# Interface mutations in a nanobody designed against a bZIP transcription factor

The target was a bZIP transcription factor from *Prochlorococcus marinus*, possibly a single domain of the protein.

Target sequence: MKESVVEINEELSCVGQSLRAVAANLSDIKSNIKPGNWRAFLKSGAINCSERFAIDLVSAYTNWLGGSDIDDNMLASLTPRSLALMGSKGVTDKERQKVFEAVENGERMTEATVRTLVKGKKKKANKVSQKSESEKIKSLKEKIETYKKVINNLQDENKKLSKLLSNREKIDSLV

Starting nanobody sequence: DVQLQASGGGSVQAGGSLRLSCVASQNISSFHEIGWYRQVPGSQRERVALIWNGKIEYAGSVEGRFTISRDNAKNSIYLQMNNLKPEDSAVYYCRALLRRLYWGQGTQVTVSS

The site comprised two target loops, G16–S18 and L65–D71, and helical residues including R20, A21, A24, N25, Y61 and D72. All structures, and all gains, losses and neutral effects described here, were estimated by computation rather than measured. Each mutant was built on and compared with the template, meaning the best design up to that point. Mutations always refer to the binder, and numbering is sequential along each chain, with no antibody scheme applied.

## 1. E33D+L97D

Grafting E33D+L97D onto the starting template was predicted to loosen its grip greatly. Binder E33, in CDR1, had hydrogen-bonded to target Y61 and the G67 backbone, while binder L97, in CDR3, had rested against target R20. The mutant could not be placed reliably. Shorter reach at position 33 or lost hydrophobic packing at 97 could have been responsible.

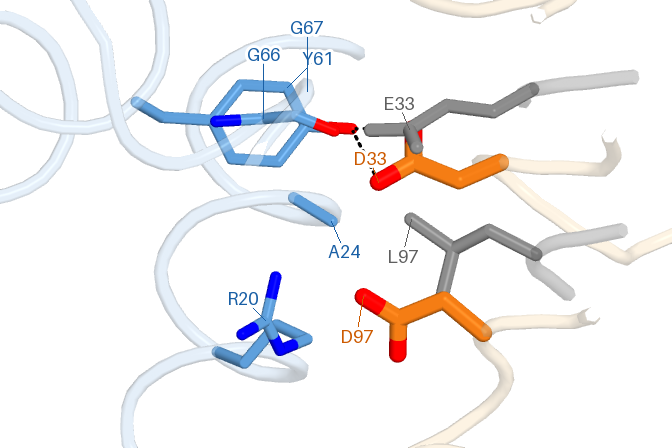
E33D+L97D near target R20, A24, Y61, G66 and G67, with old side chains gray, new ones orange and target residues blue. Each close-up shows one of several predicted models, with close polar atoms joined by dashes; the text goes by what most predictions agree on, which may be fewer bonds.

## 2. E33H

Predicted engagement of the target by the E33H mutant waned sharply. No dependable complex emerged, suggesting that histidine could not reproduce the glutamate's hydrogen bonds to target Y61 and G67.

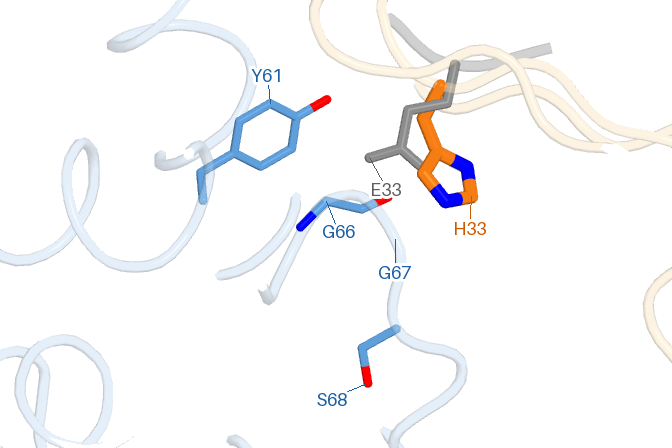
E33H beside target Y61 and G66–S68.

## 3. W52D+R95H

With W52D+R95H, computed binding worsened greatly. Binder W52, in CDR2, had covered target Y61, T62 and G66. Binder R95, in CDR3, had hydrogen-bonded to the target S68 backbone despite the nearby positive charge of target R20. The mutant's binding mode was uncertain, and neither mutation could be singled out.

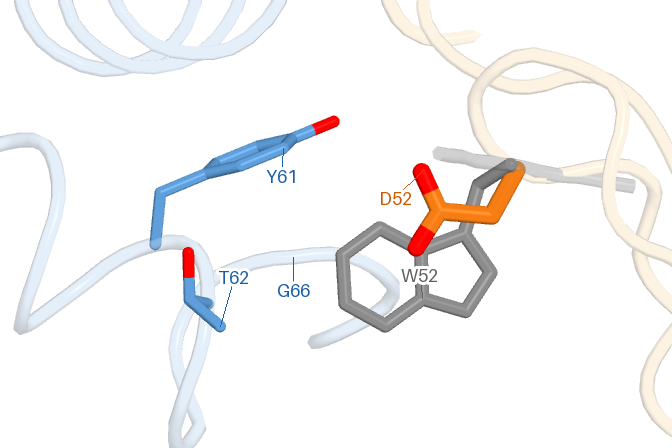
W52D, superimposed on the earlier pose, with target Y61, T62 and G66.

## 4. R100F

For the R100F mutant, predicted affinity improved. The CDR3 arginine had only grazed target Q17, whereas phenylalanine lay against G16, Q17 and S18, its flat ring plausibly suiting the exposed backbone around the glycine. Neighbouring binder R99 gained contact with target Q17 and a backbone hydrogen bond to S18, and binder L97 reached target A21. Although contacts with target D28 and T62 were lost, this mutant became the template.

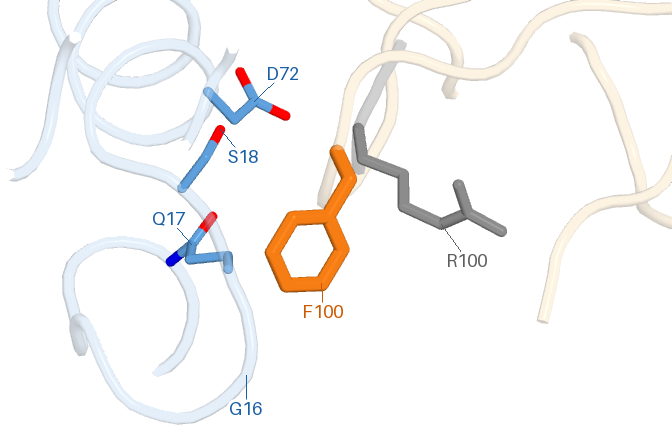
R100F with target G16–S18 and D72.

## 5. H32V+W52G

In the H32V+W52G mutant, the binder's modelled hold was far weaker. Binder H32, in CDR1, had touched target A24 and hydrogen-bonded to N25, while binder W52 had leaned on target Y61 and G66. No credible arrangement was found, perhaps because shrinking both side chains removed support from two patches at once.

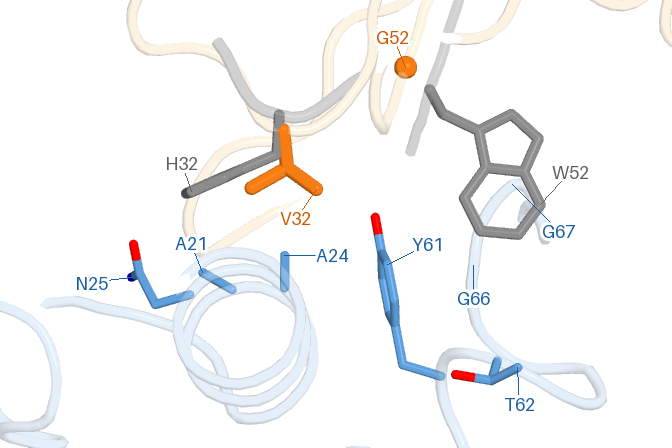
H32V+W52G, superimposed on the earlier pose, near target A24, N25, Y61 and G66.

## 6. H32Y

Per the model, H32Y probably left recognition of the target intact. Tyrosine preserved the packing against target A24 and N25 and the hydrogen bond to N25, so either polar aromatic ring appeared adequate. The template kept histidine.

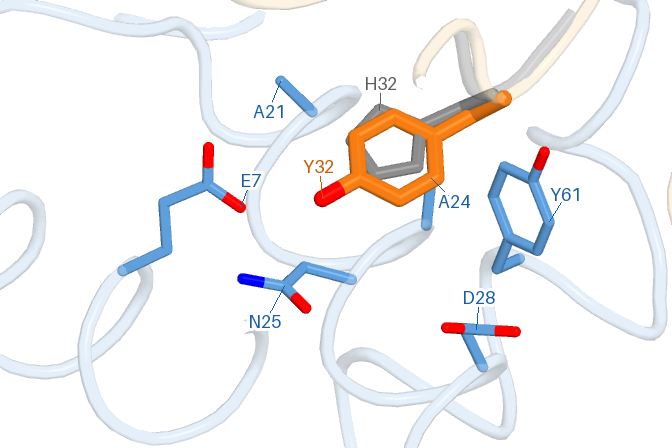
H32Y near target A21, A24, N25 and D28.

## 7. L50F

Introducing L50F into the template loosened its predicted grip. Both side chains at this CDR2 position met target G67, but binder L101 lost contact with target D69. The larger ring may have altered how that target loop was seated.

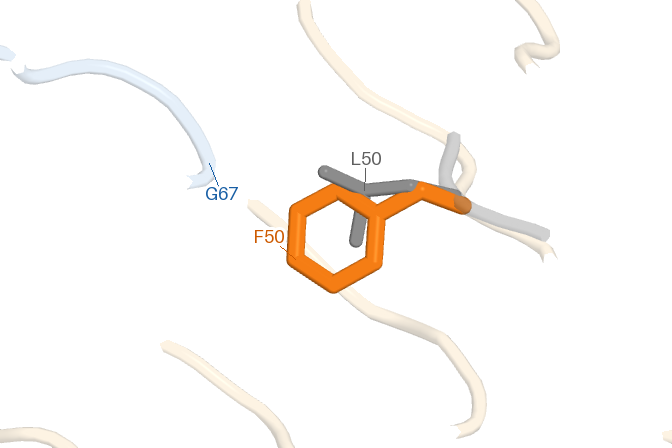
L50F beside target G67.

## 8. L98Y

Modelled engagement by the L98Y mutant intensified. Leucine and tyrosine alike merely brushed target A21 from CDR3, so the contacts did not explain the gain. L98Y joined R100F in the template.

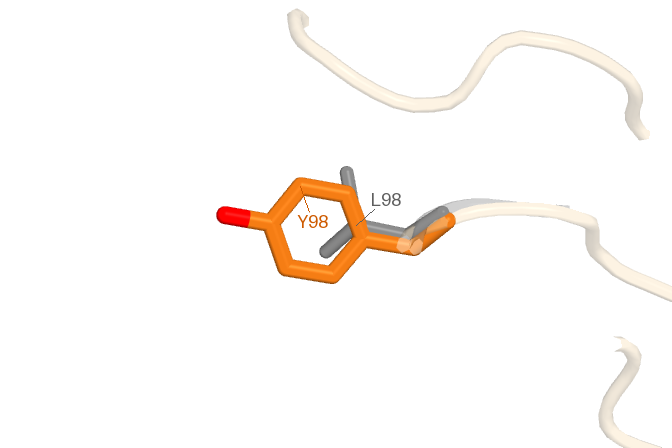
L98Y, with no target residue close enough to be drawn.

## 9. R99L

With R99L, predicted binding worsened. Leucine retained the contact with target Q17 and the backbone hydrogen bonds to S18, and packing was even added elsewhere, against target Y61 and D72. These contacts left the decline unexplained.

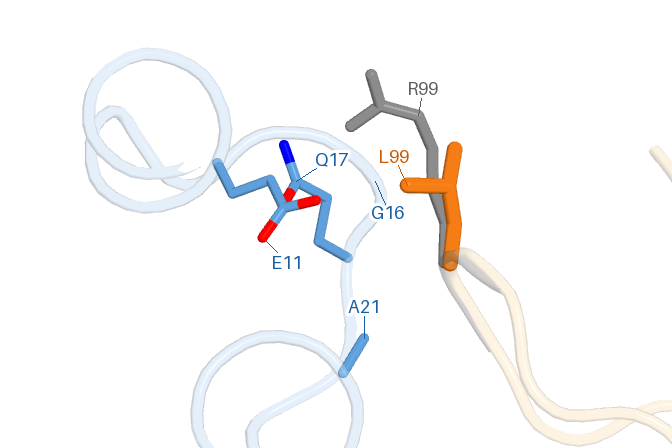
R99L near target E11, G16, Q17 and A21.

## 10. W52M+L101Q

For the W52M+L101Q mutant, computed affinity improved. Methionine maintained the tryptophan's contacts with target Y61 and G66. In CDR3, binder L101 had rested on target R20 and D69, its backbone bonded to D72. Glutamine kept the D69 and D72 interactions and formed hydrogen bonds to R20 and the backbones of D69 and I70, consistent with an amide's ability to both donate and accept.

Elsewhere, binder framework residue R45 gained a salt bridge with target D69 and binder F100 reached target D72, while binder L50 left target G67. Both mutations entered the template.

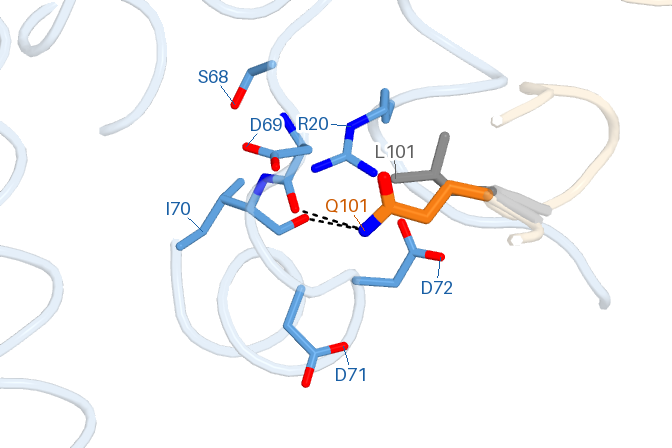
L101Q, with the old binder superimposed on the new pose, beside target R20 and S68–D72.

## 11. Q101L

In the Q101L mutant, the binder's predicted hold was weaker. Restoring leucine removed the hydrogen bonds to target R20, D69 and I70, leaving only the backbone bond to D72, and binder Y37 lost contact with target D69. Because binder M52 remained, this reversion isolated a contribution from glutamine, probably through its fit to these polar surroundings.

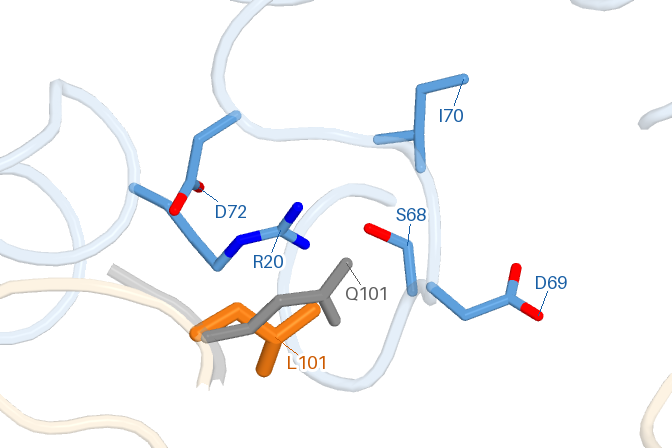
Q101L, with the old binder superimposed on the new pose, beside target R20, S68–I70 and D72.

## 12. L97Y

Per the model, L97Y probably impaired recognition. Leucine had fitted against target R20 and A21; tyrosine stayed on R20 and hydrogen-bonded to the A21 backbone. However, binder R99 lost its contact with target Q17 and its bonds to S18, suggesting that the bulkier residue displaced the adjoining part of CDR3.

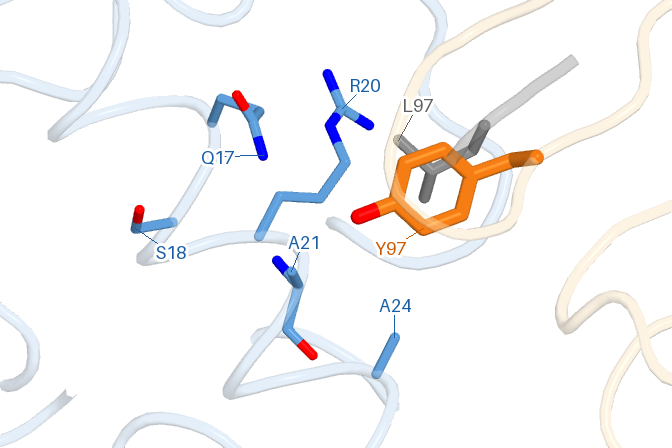
L97Y with target Q17, S18, R20, A21 and A24.

## 13. L97F

Placing L97F on the template was predicted to loosen its grip. Phenylalanine kept target R20 and exchanged A21 for A24, and binder R99 again disengaged from target Q17 and S18. The shared loss pointed to ring bulk, rather than the tyrosine hydroxyl, as the likely difficulty.

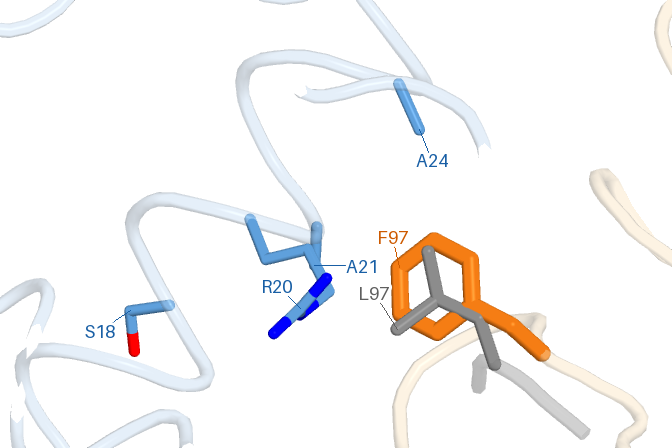
L97F with target S18, R20, A21 and A24.

## 14. M52R+Q101L

Computed engagement by the M52R+Q101L mutant waned sharply. Arginine touched target Y61 but no longer G66, and leucine replaced the glutamine's hydrogen-bond network with packing on target R20 alone. The salt bridge from binder R45 to target D69 also disappeared, as did the contact of binder F100 with target D72. The decline exceeded that for Q101L alone, implying an added cost of arginine at 52.

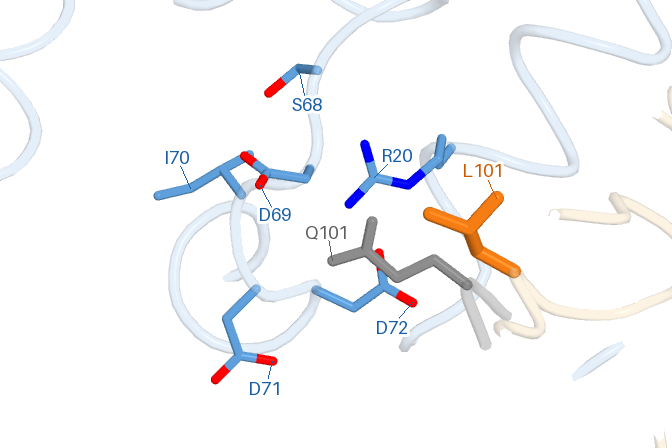
Q101L beside target R20 and S68–D72.

## 15. E57F+L97R

With E57F+L97R, expected binding worsened greatly. Binder E57, in CDR2, had made no consistent contact, whereas binder L97 had adjoined target R20 and A21. The mutant had no reliable docked structure. Repulsion between the new arginine and target R20 was plausible, although E57F was not tested separately.

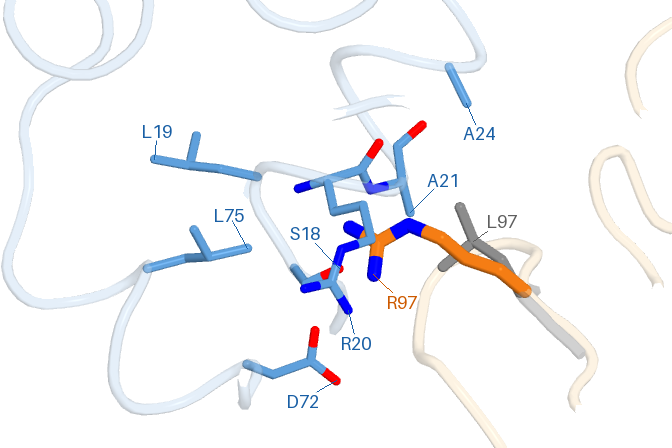
L97R, superimposed on the earlier pose, near target S18–A21 and A24.

## 16. K55L+R99T

For the K55L+R99T mutant, predicted affinity declined steeply. Binder K55, in CDR2, had lacked a stable target partner, while binder R99 had engaged target Q17 and S18. The complex could not be modelled with confidence. Branched threonine may have disturbed the backbone pairing, but an effect of K55L could not be excluded.

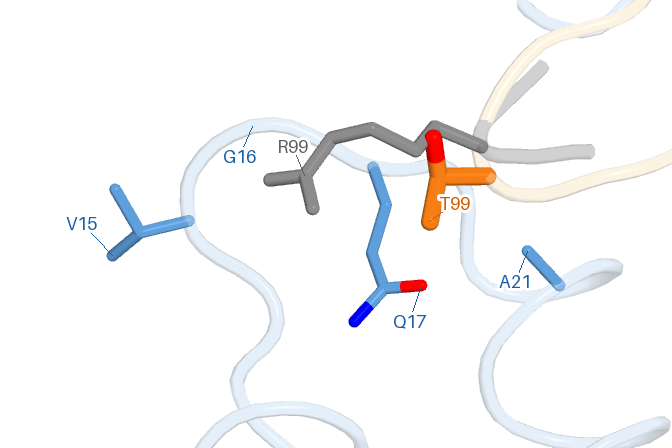
R99T, superimposed on the earlier pose, near target V15–Q17 and A21.

## Final design and target preferences

The best design was mutant 10, carrying W52M+L98Y+R100F+L101Q. It was predicted to bind far better than the starting nanobody, with a confidently modelled interface.

Final sequence: DVQLQASGGGSVQAGGSLRLSCVASQNISSFHEIGWYRQVPGSQRERVALIMNGKIEYAGSVEGRFTISRDNAKNSIYLQMNNLKPEDSAVYYCRALYRFQYWGQGTQVTVSS

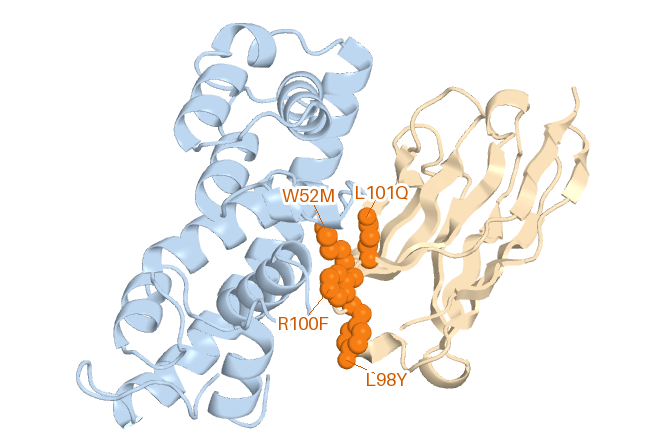
The final complex, with the target pale blue, the binder pale orange and side chains differing from the start as orange spheres.

The predictions favored a CDR3 that bridged both target loops: phenylalanine at binder position 100 against target G16–S18, arginine at 99 with its backbone paired to target S18, and glutamine at 101 bonding to target R20, D69 and I70. Leucine was preferred at binder position 97, and tyrosine helped at 98 for unclear reasons.

Around this core, the favored binder offered a polar aromatic at 32 for target N25, glutamate at 33 for target Y61 and G67, and a sizeable hydrophobic residue at 52 for target Y61 and G66. Binder Y37, R45, R47 and R95 supplied polar contacts along target G66–D69, though none was varied alone.

The predictions disfavored aromatic rings at binder positions 50 and 97, histidine at 33, and leucine at 99 or 101. Charged residues at 52 or 97 and glycine at 52 also appeared best avoided, although that evidence came only from double mutants.